# A nanobody against a Streptosporangium PRC-barrel protein

## The starting design

The starting design is a nanobody that rests its three binding loops and part of its framework against strands and loops of a PRC-barrel domain containing protein from Streptosporangium. All structures and binding effects described here are computed, and none comes from experiment.

Target sequence: MTVENLWTYRAGVFEDESLSVIGFDVETTDGVIGTVDEESNVAGDSFVVADVGFLSFGKRVLLPAAAVTRIDPHARSVHFSLGKEEIEGAPEFDENTYRSPAYRARLDDHYGRLPVA

Starting nanobody: QVQLVESGGGMVQPGGSLRLSCAASGFTSNINAMSWVRRAPGKGPEWVSTIFWRRGSTNYADSVKGRFTISRDNAKNTLYLQMNSLKPEDTALYYCAAKVPGERPAHWGQGTQVTVSS

Modelled complex:
Amino acid sequence: MTVENLWTYRAGVFEDESLSVIGFDVETTDGVIGTVDEESNVAGDSFVVADVGFLSFGKRVLLPAAAVTRIDPHARSVHFSLGKEEIEGAPEFDENTYRSPAYRARLDDHYGRLPVA
Amino acid sequence: QVQLVESGGGMVQPGGSLRLSCAASGFTSNINAMSWVRRAPGKGPEWVSTIFWRRGSTNYADSVKGRFTISRDNAKNTLYLQMNSLKPEDTALYYCAAKVPGERPAHWGQGTQVTVSS
Repeated sequence: MTVENLWTYRAGVFEDESLSVIGFDVETTDGVIGTVDEESNVAGDSFVVADVGFLSFGKRVLLPAAAVTRIDPHARSVHFSLGKEEIEGAPEFDENTYRSPAYRARLDDHYGRLPVA
Repeated sequence: QVQLVESGGGMVQPGGSLRLSCAASGFTSNINAMSWVRRAPGKGPEWVSTIFWRRGSTNYADSVKGRFTISRDNAKNTLYLQMNSLKPEDTALYYCAAKVPGERPAHWGQGTQVTVSS
């Protein structure tokens, strides 16, 4: 599995490539659990940073682009193939260390079995 | 910039009901979620419920499901928590919190005390 499998949006997910998803709801298989705080649309390094802090008191997690099944601009929601437990168990996002090889290895290990729809 | 003021707390007997209110003021147009969090004596904070602003989706802690209802009145810019079938273990200081995208930490009120005792 290459980094591009996790860190690349699925084909057809964006209707408008200029769309920003900051502030959108994070919709999971268990319903809405948070909101998008930051985004990266860099080729091969695409993801969102989700604020799930109400559930985990300030925790932010990095969610890979490959887990996004649909973006709904009307509802302002980003839909993930992940459940609440997978997201709450994700390695915590730290803006100072999220690029480190150790953190990225933990992300790959945590998310590395995501289904491709 | 966002200011939150809770009200509606008080003393109530077990089995009773209360409705908490949280009035939001300031620059509220960017709020994307609001929550109730409580802190019981001698315990850390416990998340109670969240309402997501645009679609009105709601989530509840298991300990309050079926007894508490979160809601919002857009015209009054006010968050509510209807608390029914109250138990002594619901005794806590209840805080309202609001999330604005890109801002950390969340905005918090000062809290309103709920005491459930005979």

Residues are numbered sequentially along each chain, not by an antibody scheme. In the nanobody's CDR2, Phe52 lies along target residues Val32 to Thr35, and Arg55 pairs with target Asp25 and Glu27. Lys99 in CDR3 forms salt bridges to target Asp37 and Asp51. The target loop bearing Phe54 and Phe57 meets a nanobody surface that includes Ala33, Ser35 and Trp47. Each round alters the best design so far, called the parent.

## Round 1: Ala33 to Phe

Changing Ala33 to Phe in CDR1 gives a better predicted binder. Alanine touches only target Phe54, whereas the ring reaches target Thr35, Asp51, Gly53 and Phe57. The pose shifts: nanobody Trp47 and Thr50 gain hydrogen bonds to the target's Gly53 backbone, while Lys99 loses its salt bridge to target Asp37. Fuller packing probably outweighs the losses, and Phe33 is carried forward.

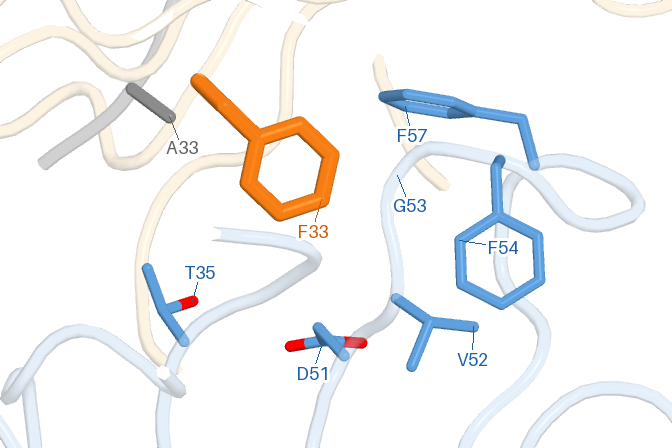
Ala33 to Phe, with the old side chain in gray, the new in orange, and target residues including Thr35, Asp51 and Phe57 in blue. These views use one predicted model apiece and draw its polar contacts as dashes; the text follows the consensus of the predictions, so the two can differ.

## Round 2: Ser35 to Arg

With Ser35 changed to Arg, the nanobody is predicted to bind much more weakly. The small CDR1 serine sits against target Phe57, and the variant has no reliable modelled pose. A long, charged side chain may be hard to bury there. The parent stays.

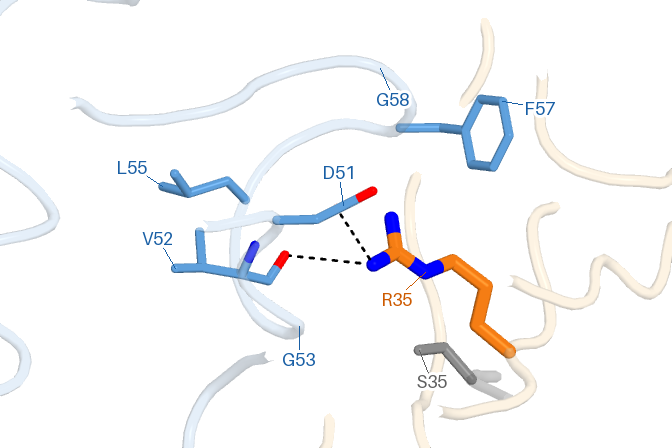
Ser35 to Arg, near target Asp51, Gly53 and Phe57.

## Round 3: Ser35 to Asp

Ser35 to Asp makes a much poorer predicted binder, and serine is retained. Again the complex cannot be placed with confidence. Since both charges fare badly, the likely problem is the cost of stripping water from a charged group beside target Phe57.

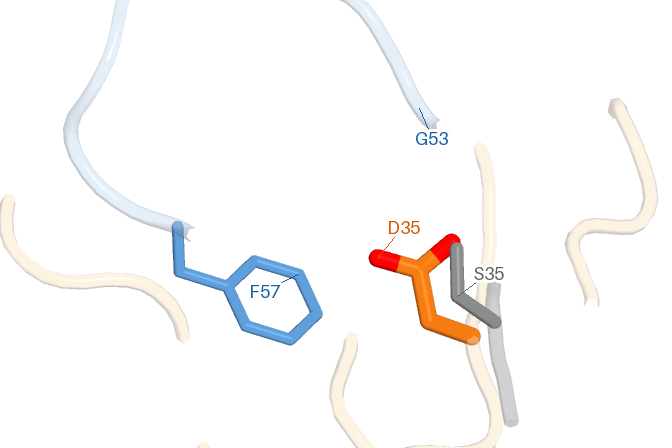
Ser35 to Asp, beside target Gly53 and Phe57.

## Round 4: Ser57 to Arg and Asn59 to Lys

Together, Ser57 to Arg and Asn59 to Lys give a far poorer predicted binder. In the parent's CDR2, serine touches target Val32 and asparagine hydrogen-bonds to its backbone. No dependable pose emerges for the variant. Long cations may suit this close contact badly, but neither change can be blamed alone, and both are dropped.

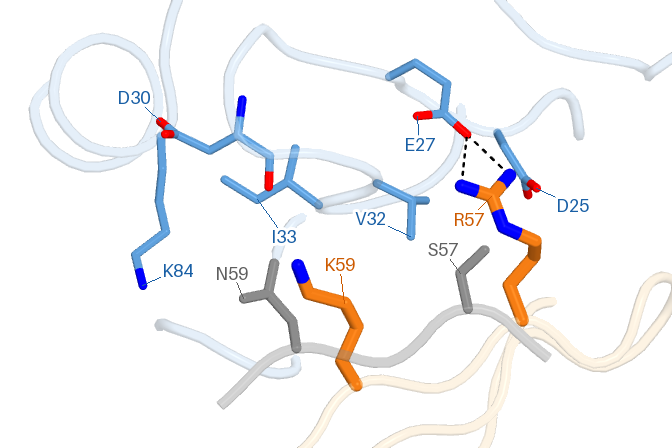
Ser57 to Arg and Asn59 to Lys, with target Glu27, Asp30, Val32 and Lys84.

## Round 5: Thr50 to His and Lys99 to Trp

The variant combining Thr50 to His with Lys99 to Trp is predicted to bind far more weakly. Bulky rings replace a CDR2 hydrogen-bond partner of the target's Gly53 backbone and a CDR3 salt-bridge partner of target Asp51. Crowding or lost charge pairing could be responsible, but the pose is too uncertain to say. Neither change is kept.

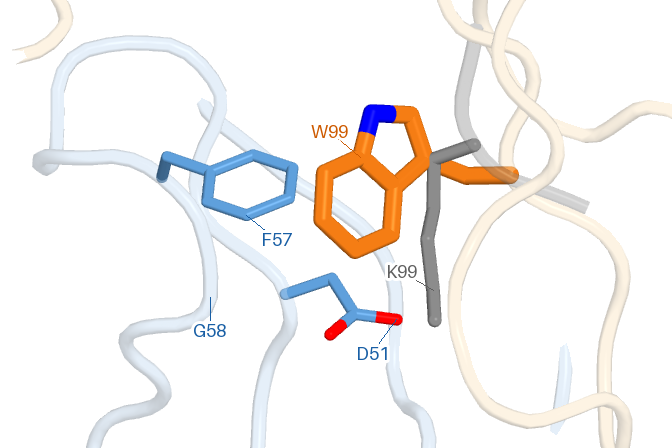
Lys99 to Trp, with target Asp51, Phe57 and Gly58.

## Round 6: Phe33 to Tyr

Phe33 to Tyr yields a poorer predicted binder. The ring still meets target Asp51, Gly53 and Phe57 and adds a hydrogen bond to Asp51, but loses touch with target Thr35. The new bond may not repay the cost of burying a hydroxyl. Phenylalanine stays.

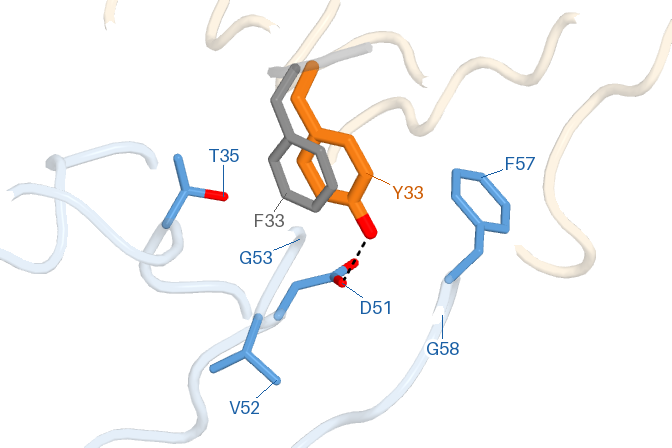
Phe33 to Tyr, among target Thr35, Asp51, Gly53 and Phe57.

## Round 7: Phe52 to Trp and Lys99 to Leu

With Phe52 to Trp and Lys99 to Leu, the design is a much poorer predicted binder. One change enlarges the ring lying along target Val32 to Thr35, and the other removes the charge that pairs with target Asp51. No trustworthy pose results, and this round cannot separate their effects. The parent stands.

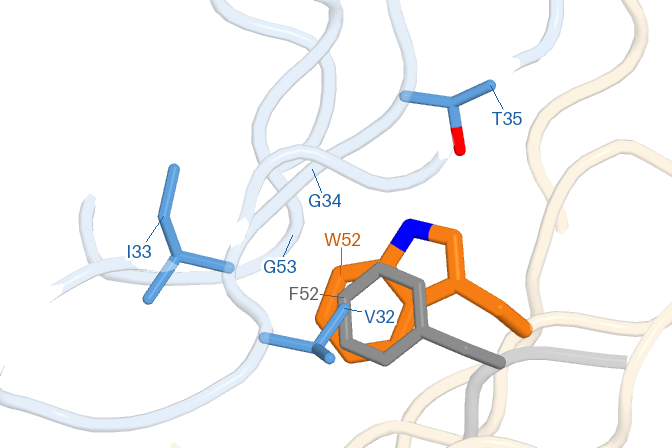
Phe52 to Trp, with target Val32 to Thr35 and Gly53.

## Round 8: Asn32 to Lys and Arg54 to Gly

After Asn32 to Lys and Arg54 to Gly, the nanobody is predicted to bind about as tightly as the parent. In CDR1, lysine touches target Thr35 without asparagine's hydrogen bond. In CDR2, glycine gives up arginine's salt bridge to target Asp25 and its hydrogen bonds to the backbone of target Ala75 and Arg76. It also removes a positive charge close to that target arginine, which may offset the losses. Neither change is adopted.

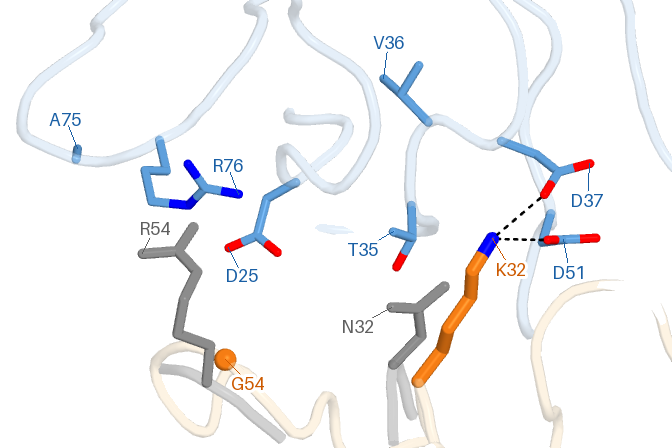
Asn32 to Lys and Arg54 to Gly, with target Asp25, Thr35, Ala75 and Arg76.

## Round 9: Arg54 to Asn

The Arg54 to Asn variant is predicted to bind more tightly. Asparagine hydrogen-bonds to target Asp25, Arg76 and the Gly23 backbone, although nanobody Thr50 loses contact with target Gly53. A neutral amide both donates and accepts hydrogen bonds, so it plausibly serves this mixed-charge patch without arginine's repulsion. Asn54 joins the parent.

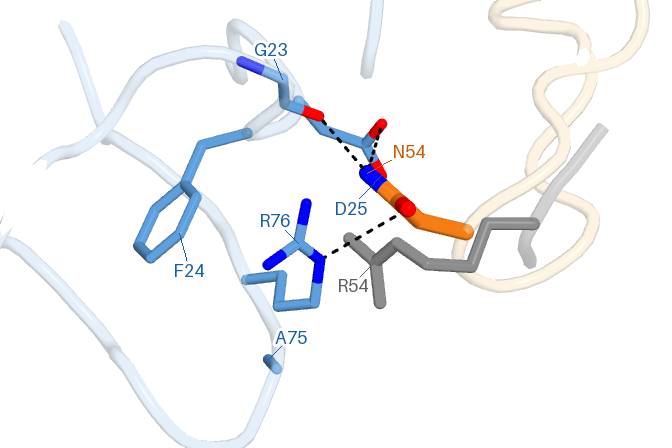
Arg54 to Asn, near target Gly23, Asp25 and Arg76.

## Round 10: Phe52 to Thr

Phe52 to Thr produces a far poorer predicted binder, with no well-defined pose. The short, branched side chain probably cannot cover target Val32 to Thr35 as the flat ring does. Phe52 is retained.

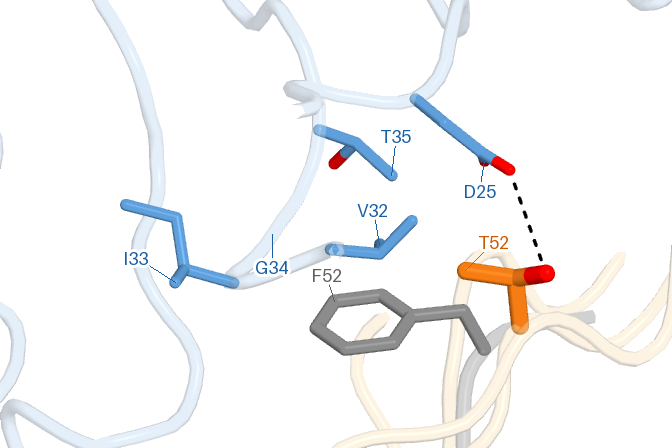
Phe52 to Thr, alongside target Val32, Ile33, Gly34 and Thr35.

## Round 11: Asn54 to His

Changing Asn54 to His leaves a poorer predicted binder. Histidine rests against target Arg76 but makes none of asparagine's hydrogen bonds, and nanobody Arg104 loses a salt bridge to target Asp37. The ring apparently cannot put its polar atoms where the amide does. Asparagine remains.

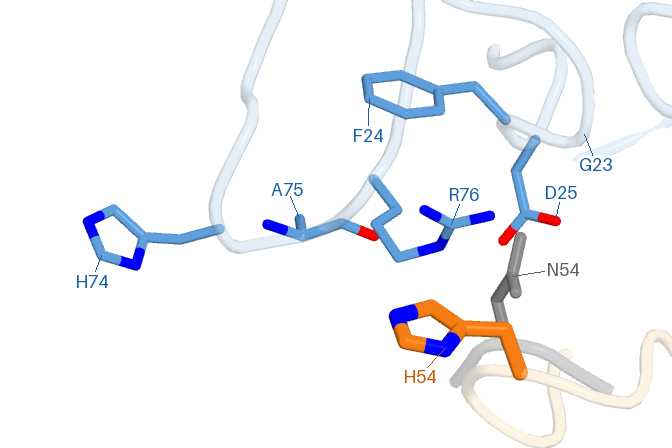
Asn54 to His, with target Gly23, Asp25 and Arg76.

## Round 12: Arg104 to His

Arg104 to His in CDR3 gives a comparable predicted binder. Arginine pairs with target Asp37 but lies close to the like charge of target Arg60, whereas histidine hydrogen-bonds to both. Losing an attraction and a repulsion together may roughly cancel. The parent keeps arginine.

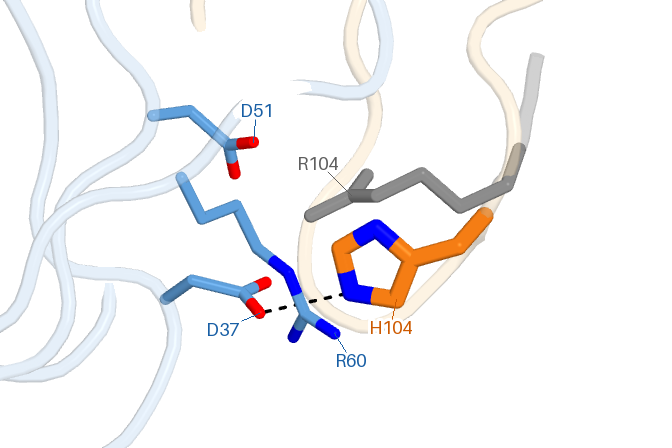
Arg104 to His, near target Asp37, Asp51 and Arg60.

## Round 13: Asn32 to Gln and Pro101 to Leu

Together, Asn32 to Gln and Pro101 to Leu make a better predicted binder. Glutamine stays against target Thr35 but lacks the earlier hydrogen bond. In CDR3, leucine reaches target Ile22, where the parent's proline has no consistent contact. The added hydrophobic packing is a plausible explanation, though neither change is tested alone. Both are carried forward.

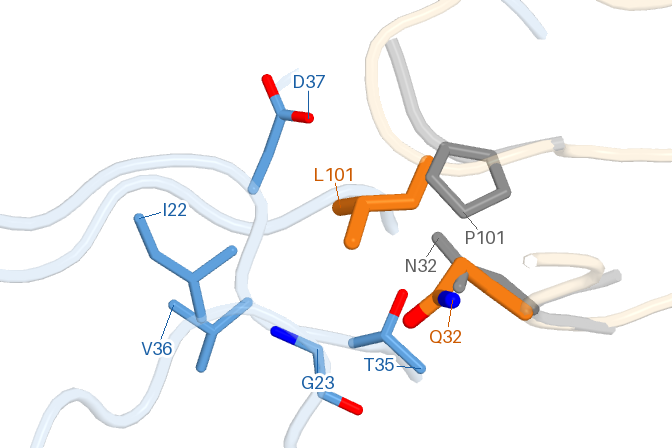
Asn32 to Gln and Pro101 to Leu, with target Ile22, Gly23 and Thr35.

## Round 14: Gln32 to Arg

With Gln32 changed to Arg, the nanobody is predicted to bind more weakly. Arginine keeps contact with target Thr35 and bonds to the target's Gly23 backbone, but brings positive charge near target Arg76, which loses its hydrogen bond to nanobody Asn54. Nanobody Thr50 also replaces Trp47 at target Gly53. Repulsion or these rearrangements may explain the decline, and glutamine stays.

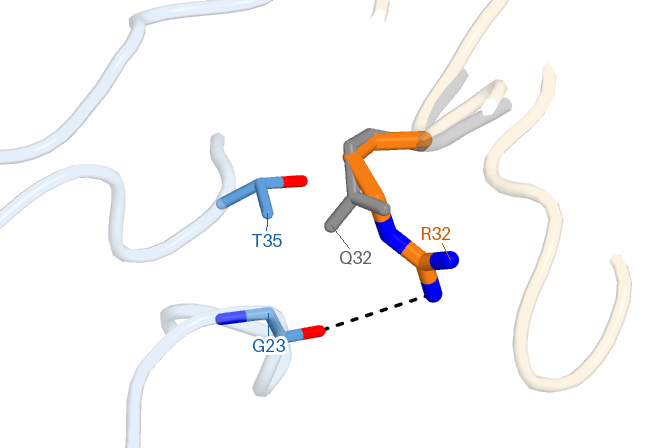
Gln32 to Arg, beside target Gly23 and Thr35.

## Round 15: Arg55 to His

The Arg55 to His variant is a poorer predicted binder. Salt bridges to target Asp25 and Glu27 give way to a hydrogen bond with the target's Ala75 backbone, and nanobody Asn54 parts from target Arg76. Shorter and mostly neutral, histidine seems a weak match for the acidic pair. Arg55 is kept.

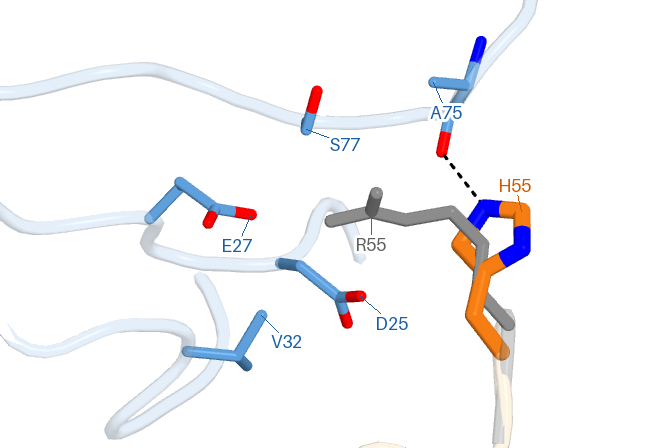
Arg55 to His, with target Asp25, Glu27 and Ala75.

## Round 16: Phe52 to Tyr

Phe52 to Tyr leaves predicted binding essentially unchanged. The ring still covers target Val32 to Gly34, trading contact with target Thr35 for hydrogen bonds to the backbone of target Ile33 and Gly34. The exchange appears about even, and the parent is unaltered.

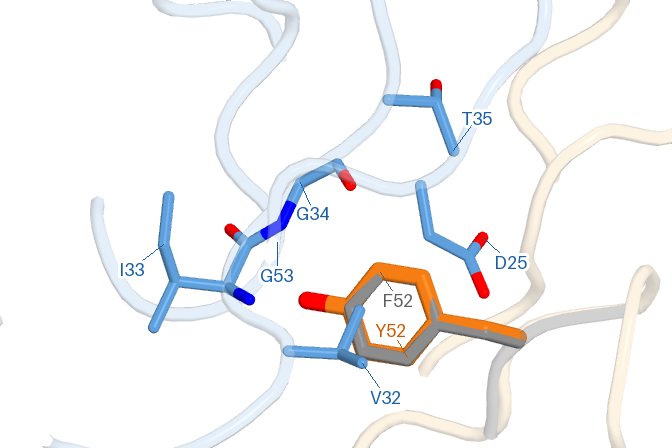
Phe52 to Tyr, alongside target Val32 to Thr35.

## Round 17: Phe52 to Trp

On its own, Phe52 to Trp gives a much poorer predicted binder. Tryptophan covers target Val32 to Gly34, bonds to the Val32 backbone, and touches target Gly53 instead of Thr35. These contacts do not explain so large a loss, though the bigger ring may fit awkwardly. The change is discarded, and it could account for round 7 without any effect of Lys99 to Leu.

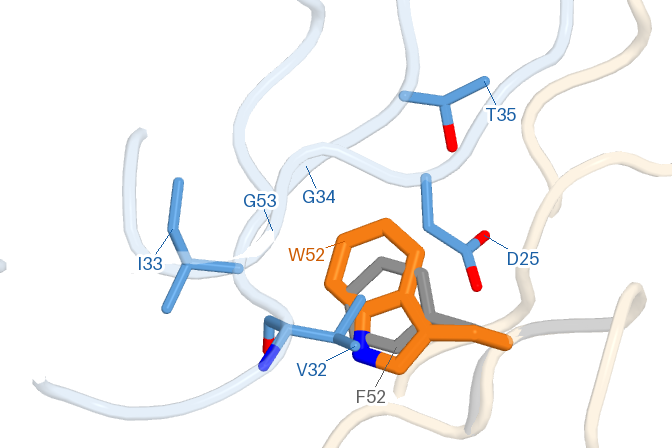
Phe52 to Trp, with target Val32, Gly34, Thr35 and Gly53.

## Round 18: Phe33 to Leu

After Phe33 to Leu, the design is predicted to bind more weakly. The pose shifts, and leucine meets target Phe54 in place of Asp51, Gly53 and Phe57. Nanobody Ser35 and Trp47 lose their respective contacts with target Phe57 and Gly53, suggesting that hydrophobicity alone cannot hold this arrangement. The parent stands.

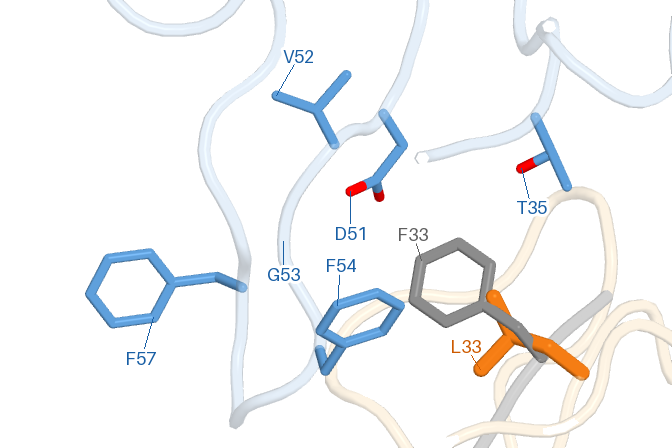
Phe33 to Leu, among target Asp51, Gly53, Phe54 and Phe57.

## Round 19: Phe33 to Thr

Phe33 to Thr results in a poorer predicted binder. Threonine only grazes target Thr35, and nanobody Trp47 again loses its hold on target Gly53. Nanobody Phe52 and Asn59 pick up target Phe54, but this apparently does not replace the ring's packing. Phe33 remains.

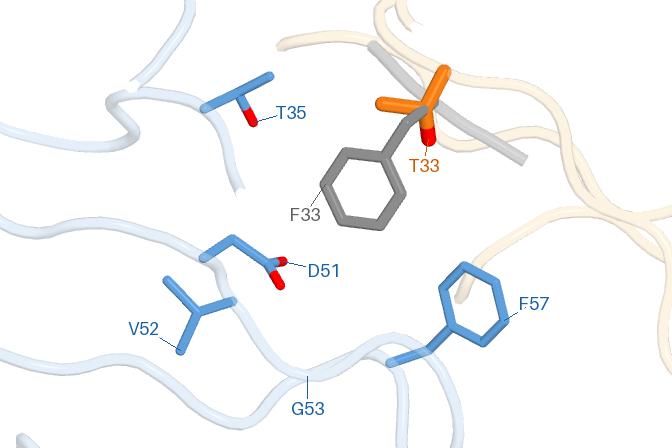
Phe33 to Thr, with target Thr35, Asp51, Gly53 and Phe57.

## The resulting design

The best design carries Asn32 to Gln, Ala33 to Phe, Arg54 to Asn and Pro101 to Leu. It is predicted to bind far more tightly than the starting nanobody, and its interface is modelled with confidence.

Final nanobody: QVQLVESGGGMVQPGGSLRLSCAASGFTSNIQFMSWVRRAPGKGPEWVSTIFWNRGSTNYADSVKGRFTISRDNAKNTLYLQMNSLKPEDTALYYCAAKVLGERPAHWGQGTQVTVSS

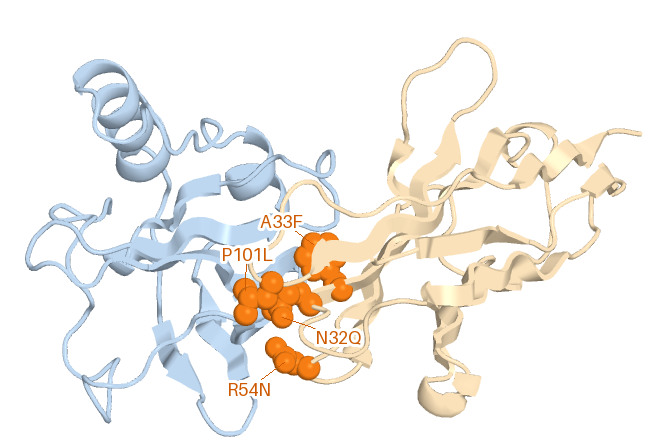
The final complex, with the target in pale blue, the nanobody in pale orange, and its changed side chains Gln32, Phe33, Asn54 and Leu101 as orange spheres.

## What this target wants from a binder

The predictions favor an interface built around two aromatic rings. At nanobody position 33, phenylalanine against target Asp51, Gly53 and Phe57 outperforms alanine, threonine, leucine and tyrosine. At position 52, phenylalanine or tyrosine suits the target stretch beginning at Val32, while threonine and tryptophan are strongly disfavored.

Around these rings, the favored side chains match the local charge: arginine at 55 for target Asp25 and Glu27, and neutral asparagine at 54 where target Asp25 adjoins Arg76. Position 104 accepts arginine or histidine. Glutamine at 32 and leucine at 101 are favored as a pair, with the leucine reaching target Ile22.

The predictions argue against charge at nanobody position 35, where serine meets target Phe57, and against arginine at 32 or histidine at 54 or 55. Nanobody Thr50, Ser57, Asn59 and Lys99 are prudent to keep, although they are altered only in pairs. An added hydrogen bond is not enough to improve predicted binding here, and shape and neighboring charge appear to matter at least as much.